Biochemist: Which surface of the target does this binder cover?

Structural biologist: A largely helical face of a DUF2513 domain-containing protein from Bacillota, where aromatic and aliphatic side chains lie among polar ones. The 93-residue minibinder meets it mainly with its second and third helices and the loop that follows. All structures and changes in binding here are computed predictions, with no measurement to confirm them.

Biochemist: The target sequence is MNNIFNSTFEVSLRILIILSEYQDTHISTDTIAAIDFISIYGAEFEISDTNLHGDNIFKFSEFTSRRTLIQQGVKKLVLQNLISVLPSEDGFTYHINNNGRKYINLFESNYAHTYKEMCHKARQFILNRTEKDVLKMINELSIYSLKKRGI

The starting binder is ETLDEKLKRVKRLKKRVKKAVKKAKKKYKKSGDDDDEEEVINLKKILKIVEFPEEVAKIFIREAKKAKKSGEDAEEVKRIGQGLFADYEFPGD

A model of the two together, with the target as the first chain:
């Protein structure tokens, strides 16, 4: 696992950016994981010219481990009182709270800015799709990629 | 480990990455090799990424100082920042 990109620290801060872009909308960890994946690998979804972290031949196997890191990241953010959780019939959903918004509005680094732009493009890419449809698209891309490599 | 200590470690990492970028640029300038160009590109991406933990540390240090001056809960600000960094591992430490 690439610790510089996919530690709980890095993932937690990306989650905070994602939830800031969703504002008052409550979203699940599966939606968060999908947005993060599409944002980082935007070239695979034709929403950017290059992938934010570079090319990675294991990008689709990363999606499985990414879901685990997202779960750890939201737990950390809830404990730090930067996001709030709302139970639902289908599990937990999350949104940024005022405290989280206070700190995210202070981030001005080139990485944070670029990620925010990719997050916006990813949100537009999945607009009017269900969570199930988005996860199905990612799974189908994973299967297609494995077939091309003869796995 | 305090946020100030984390910031010092991030600054040392950033300095090492900057030196690596400079060295890689000199190598590419001499060789013109595509592999050397790709190394320059990859190291520049790493330099941008290190900017983020540096920024986060600076923000929480600054916000804790502001909270202390205004009579707000500076210890909560410190706990938030320290909690975010708790599992951050620095390459080369």
């Amino acid at each position: 696992m690439n610790n510089i990109f996919n530690s709980t620290f890095e993932v937690s801060l990306r989650i905070l950016i994602i939830l800031s872009e969703y504002q008052d909308t409550h979203i699940s960890t599966d939606t968060i994981a999908a947005i993060d994946f599409i944002s980082i690998y935007g070239a695979e979804f034709e929403i950017s010219d290059t992938n934010l972290h570079g090319d990675n031949i294991f990008k689709f196997s990363e999606f499985t481990s990414r879901r685990t890191l997202i779960q750890q990241g939201v737990k950390k953010l809830v404990l730090q009182n930067l996001i709030s959780v709302l139970p639902s019939e289908d599990g937990f959903t999350y949104h940024i709270n005022n405290n989280g918004r206070k700190y995210i509005n202070l981030f001005e680094s080139n990485y944070a800015h670029t990620y925010k732009e990719m997050c916006h493009k990813a949100r537009q890419f999945i607009l009017n799709r269900t969570e199930k449809d988005v996860l199905k698209m990612i799974n189908e891309l994973s299967i297609y990629s494995l077939k091309k490599r003869g796995i | 480990e305090t946020l100030d200590e984390k910031l010092k470690r991030v600054k040392r990492l950033k300095k090492r990455v900057k030196k690596a970028v400079k060295k890689a640029k000199k190598k590419y300038k001499k060789s013109g090799d595509d592999d050397d160009e790709e190394e320059v590109i990859n190291l520049k991406k790493i330099l941008k990424i290190v900017e983020f933990p540096e920024e986060v540390a600076k923000i929480f240090i600054r916000e804790a100082k502001k909270a202390k001056k205004s009579g707000e809960d500076a210890e909560e600000v410190k706990r938030i920042g320290q909690g975010l960094f708790a599992d951050y591992e620095f390459p080369g430490d």

Each step makes one or more swaps in the parent, the best design so far. What does I49->L do, in the binder's second helix?

Structural biologist: Predicted affinity is about the same, so the parent stays. Isoleucine rests against the target's I4, F5 and Y111. Leucine loses I4 but keeps the aromatic partners, which suggests either shape can fill this hydrophobic spot.

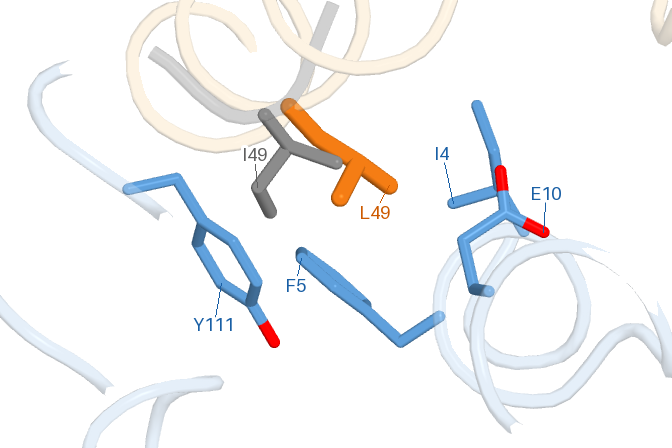
Binder swap I49->L near target I4, F5 and Y111, with the old side chain gray, the new one orange and target residues blue. Throughout, dashed lines are the polar contacts of just the one model drawn; the text goes by what most predictions agree on, which may be fewer bonds.

Biochemist: What about I59->V, farther along that helix?

Structural biologist: It is predicted to improve binding, and this becomes the parent. Both residues touch the target's L106 and F107, so the contacts don't explain the gain. Valine is one carbon smaller and may simply fit more comfortably.

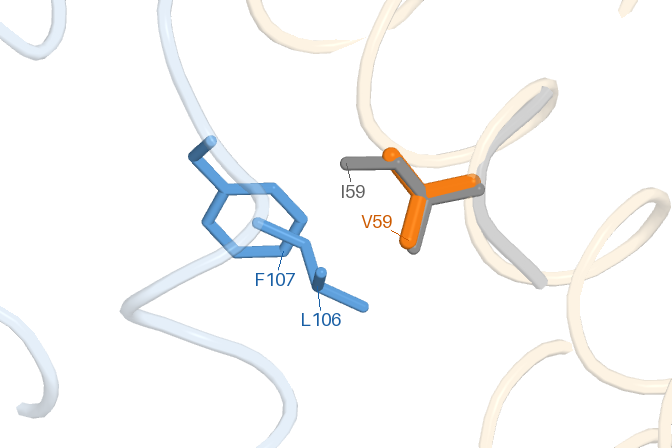
Binder swap I59->V beside target L106 and F107.

Biochemist: And E55->R, a charge reversal one turn away?

Structural biologist: Predicted affinity is higher, and the swap is carried forward. Glutamate lies against target F107, E108 and S109, hydrogen bonding to S109 and the backbone there. Arginine keeps F107 and bonds to the backbone of target L106 instead. Removing a negative charge beside E108 may help. Elsewhere, binder F60 gains target F107, while binder V56 and E63 lose target F9 and Y103, respectively.

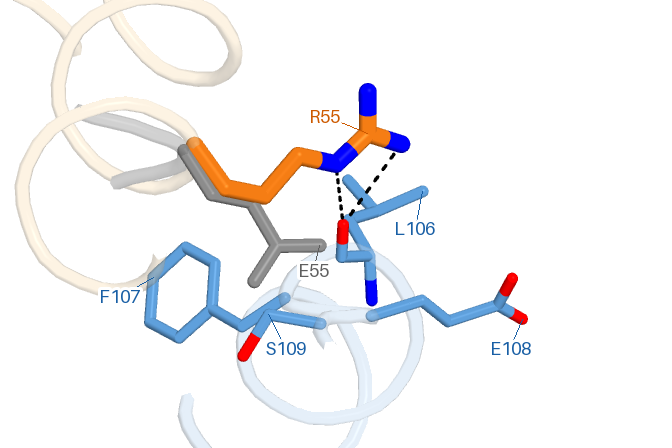
Binder swap E55->R with target L106, F107, E108 and S109.

Biochemist: In the third helix, how does F85->L fare?

Structural biologist: That variant is predicted to bind much worse, and it is dropped. Leucine still touches target F9, as phenylalanine does, but cannot offer ring-to-ring packing. The surroundings shift too: binder L84 loses F9, and binder V56 trades target L13 for F9. A new hydrogen bond from binder E51 to target N110 apparently doesn't compensate.

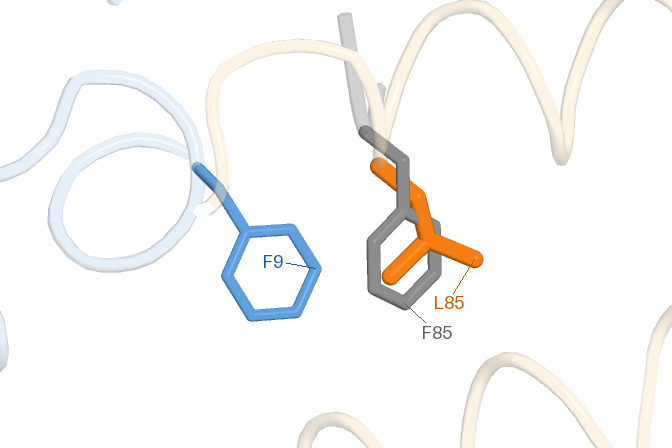
Binder swap F85->L next to target F9.

Biochemist: What happens with D87->R, in the loop after that helix?

Structural biologist: Predicted affinity is far lower. Aspartate forms a salt bridge with target K76, whereas the arginine variant cannot be placed reliably on the target. Putting a positive charge where that lysine had a negative partner is a plausible cause, and D87 stays.

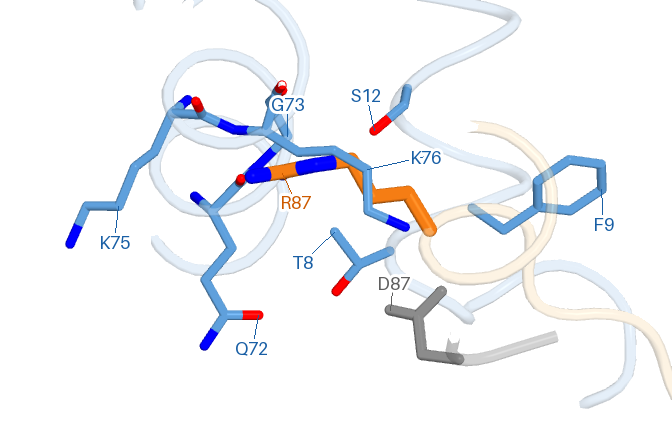
Binder swap D87->R, overlaid on the parent's pose, near target T8, F9 and K76.

Biochemist: How about F52->Q/Y88->W, in the second helix and that loop?

Structural biologist: The pair is predicted to impair binding and is not kept. Binder F52 nestles among target L13, I17, F107, S109, Y111 and A112. Glutamine retains L13 and Y111 and hydrogen bonds to S109, but loses the rest. Tryptophan at 88 keeps target F9 and loses E10. A polar group in a mostly hydrophobic pocket looks costly, though either swap could be responsible.

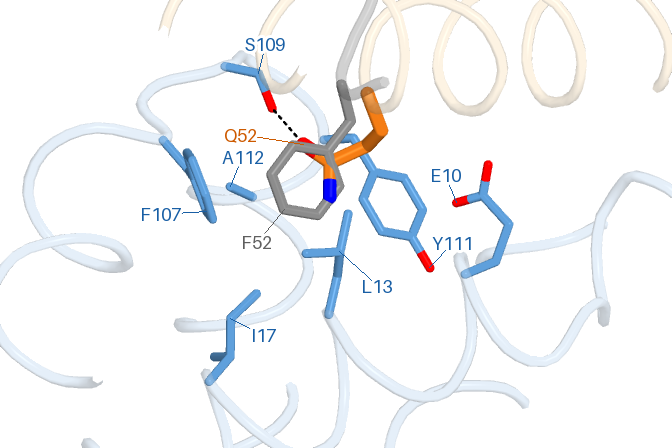
Binder swap F52->Q among target L13, I17, F107, S109, Y111 and A112.

Biochemist: And F85->Y, which adds a hydroxyl?

Structural biologist: Predicted affinity is much lower, so phenylalanine remains. Its contact with target F9 gives way to a complex too uncertain to interpret. Taken with the leucine result, this suggests the site needs a ring but has no room, or no polar partner, for a hydroxyl.

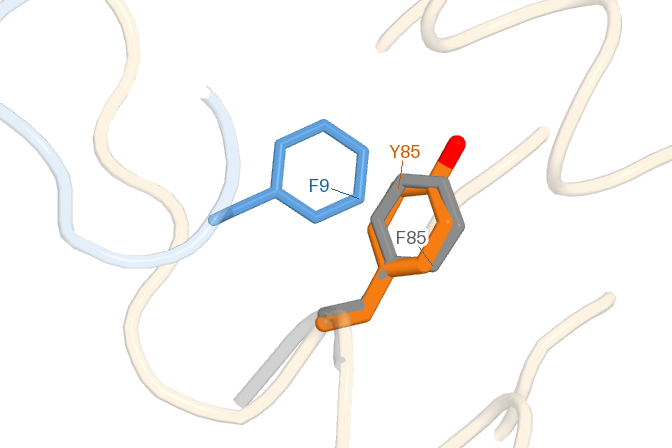
Binder swap F85->Y beside target F9.

Biochemist: What does F52->Y/F85->I give?

Structural biologist: A design predicted to bind far worse, which is discarded. In the parent, these rings occupy the pocket by target L13 and Y111 and the site on F9. The variant has no dependable placement. An added hydroxyl at 52 or the lost ring at 85 could each disturb the fit.

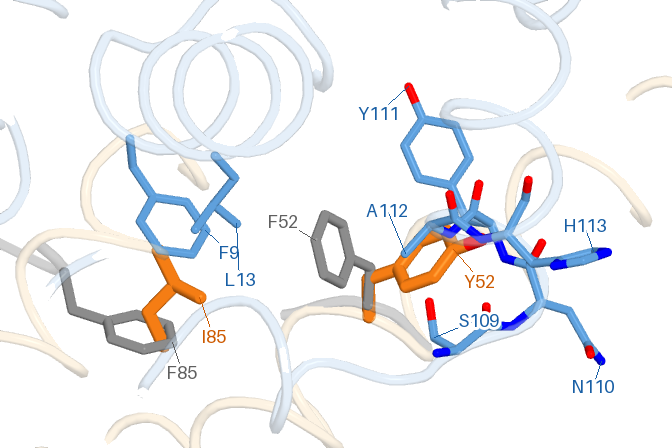
Binder swaps F52->Y/F85->I, overlaid on the parent's pose, with target F9, L13, Y111 and A112.

Biochemist: And R62->W/F85->D?

Structural biologist: Predicted affinity falls steeply, and the parent is unchanged. Binder R62, in the second helix, only grazes target L106, while F85 sits against target F9. The new arrangement is unresolved. A carboxylate is a poor partner for a phenyl face, which fits the other results at 85, but tryptophan's share is unknown.

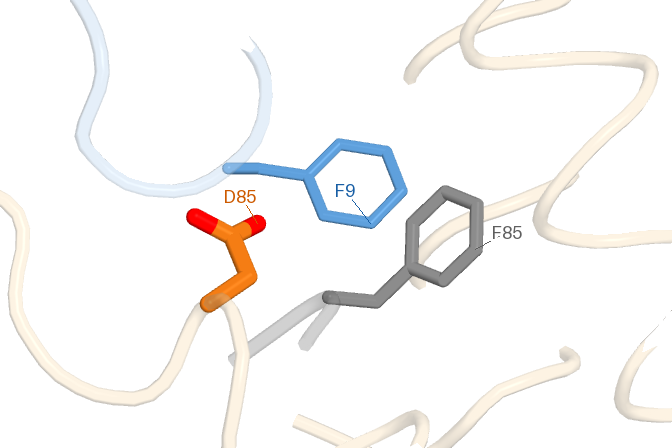
Binder swap F85->D near target F9.

Biochemist: What about V56->L/L84->R, one in each contacting helix?

Structural biologist: Together they are predicted to impair binding severely, and neither is kept. Binder V56 touches target L13 and F107. Binder L84 touches target F9, K76 and L82, and its backbone hydrogen bonds to K76. The variant's position is uncertain. Leucine may crowd the first site, or arginine may be repelled by K76.

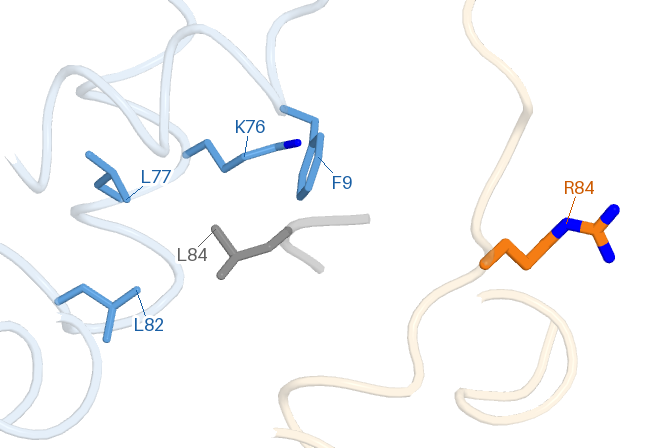
Binder swap L84->R, overlaid on the parent's pose, near target F9, K76, L77 and L82.

Biochemist: How does V56->I do on its own?

Structural biologist: It is predicted to bind much worse, so valine stays. Isoleucine touches the same target residues, L13 and F107, leaving no obvious explanation in the contacts. I infer a space too snug for an extra carbon.

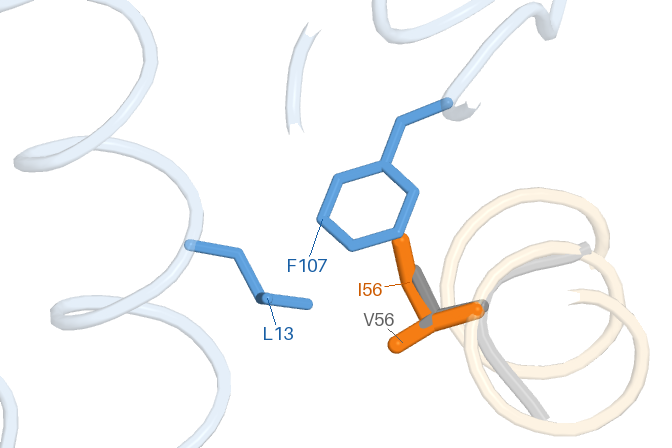
Binder swap V56->I with target L13 and F107.

Biochemist: And E63->Q, farther along the second helix?

Structural biologist: Predicted affinity is essentially unchanged, and the parent stands. Both side chains lean on target L106. They are similar in shape, so the charge seems to matter little here.

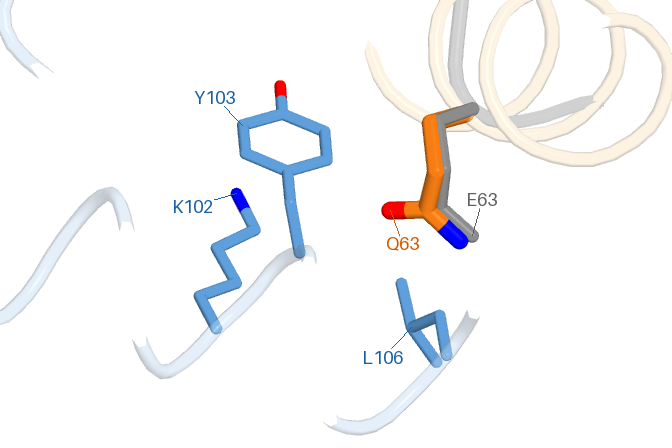
Binder swap E63->Q near target K102, Y103 and L106.

Biochemist: What comes of V59->F?

Structural biologist: Far lower predicted affinity, and it is rejected. Valine fits against target L106 and F107, but with phenylalanine no trustworthy complex emerges. Since valine also outranks isoleucine, limited room would account for the whole series.

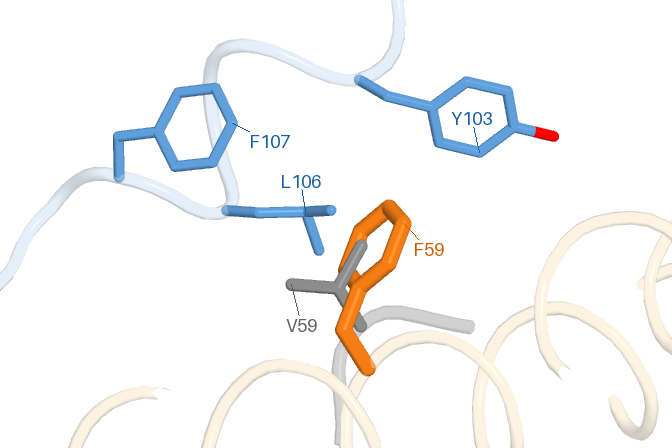
Binder swap V59->F near target Y103, L106 and F107.

Biochemist: What about I49->V/V56->I?

Structural biologist: This combination is predicted to impair binding greatly and is set aside. Valine at 49 keeps target F5 and Y111. Isoleucine at 56 adds target F9 to L13 and F107, while binder Y88 loses target E10. V56->I alone already carries a large predicted penalty, so this says little about valine at 49.

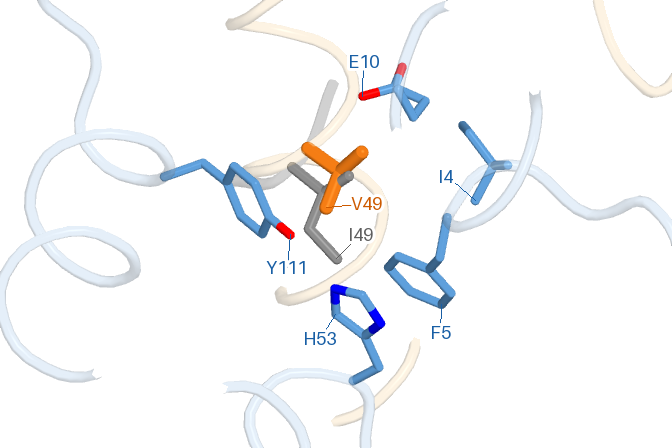
Binder swap I49->V near target I4, F5 and Y111.

Biochemist: And E63->I/I80->G?

Structural biologist: Predicted affinity is much lower, so both are dropped. Binder E63 touches target L106, and I80, in the third helix, touches target L82 and Y103. The variant cannot be positioned with confidence. Glycine removes a hydrophobic side chain and tends to loosen helices, but isoleucine at 63 may contribute too.

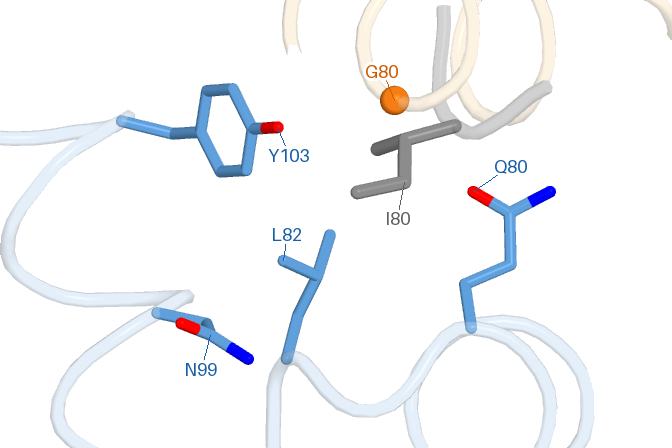
Binder swap I80->G near target Q80, L82 and Y103.

Biochemist: How do the histidines in F52->H/L84->H fare?

Structural biologist: That design is predicted to bind far worse and goes no further. The parent's residues cover the pocket by target L13 and Y111 and the patch by F9 and L82, and no reliable model shows what replaces those contacts. Histidine is probably too polar for one or both sites.

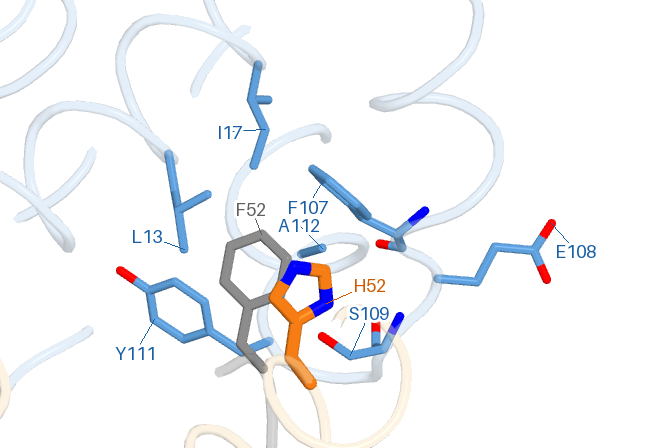
Binder swap F52->H, overlaid on the parent's pose, among target L13, I17, F107, Y111 and A112.

Biochemist: What does K48->M/P53->F do in the second helix?

Structural biologist: It is predicted to improve binding, giving a new parent. Methionine keeps lysine's contacts with target N110 and Y111 but gives up a hydrogen bond to T114. Proline touches only target F9, whereas phenylalanine also reaches E10 and L13. Nearby, binder E63 regains target Y103, binder Y88 trades target E10 for S7, and binder F52 loses target I17. Broader hydrophobic coverage and removing a proline from a helix are plausible benefits, though the swaps cannot be credited separately.

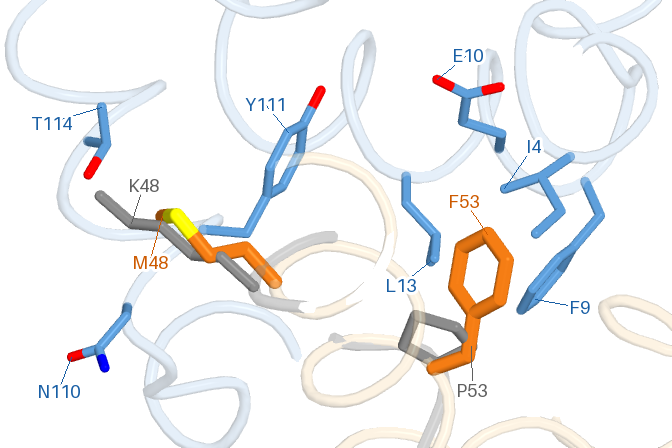
Binder swaps K48->M/P53->F with target F9, E10, L13, N110, Y111 and T114.

Biochemist: And M48->P?

Structural biologist: Predicted affinity stays about level, so methionine is retained. Proline keeps target Y111 and loses N110. Binder K45 gains a hydrogen bond to target T50 and contact with G54, binder F52 recovers target I17, and binder I46 loses target M1. These shifts may offset one another, or methionine may contribute little.

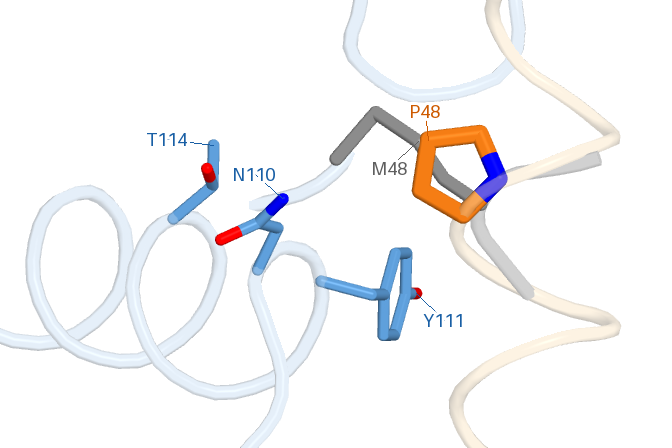
Binder swap M48->P near target N110, Y111 and T114.

Biochemist: Which design comes out best overall?

Structural biologist: The one carrying K48->M/P53->F/E55->R/I59->V. It is predicted to bind far better than the start, with a confidently modelled interface. Its sequence is ETLDEKLKRVKRLKKRVKKAVKKAKKKYKKSGDDDDEEEVINLKKILMIVEFFERVAKVFIREAKKAKKSGEDAEEVKRIGQGLFADYEFPGD

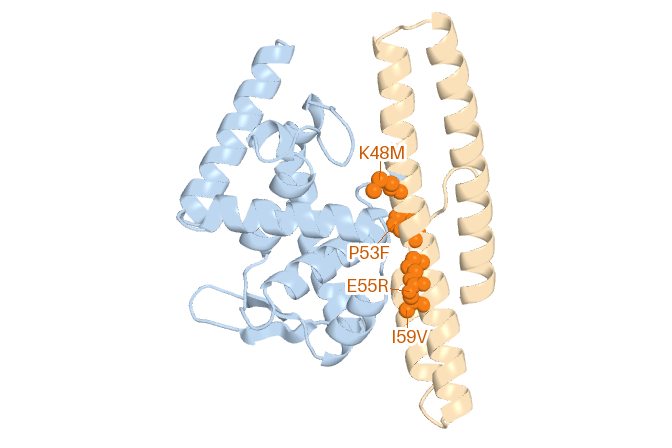
The final complex, with the target pale blue, the binder pale orange and side chains that differ from the start as orange spheres.

Biochemist: So what does this target want from a binder?

Structural biologist: The predictions favor closely fitted hydrophobic side chains around the target's F9, L13, L106, F107 and Y111. On the binder, that means phenylalanine at 85 against F9 and small valines at 56 and 59. Phenylalanine at 52 and 53, isoleucine at 80 and leucine at 84 also carry the modelled interface, though the evidence for them comes from paired swaps. Among polar residues, the predictions favor arginine at 55, bonding to the backbone of target L106, and aspartate at 87, pairing with target K76.

Binder positions 48, 49 and 63 tolerate the single swaps tried there. The predictions argue against extra bulk at 56 or 59, even a modest change at 85, a positive charge at 87, and probably polar groups at 52 or 84.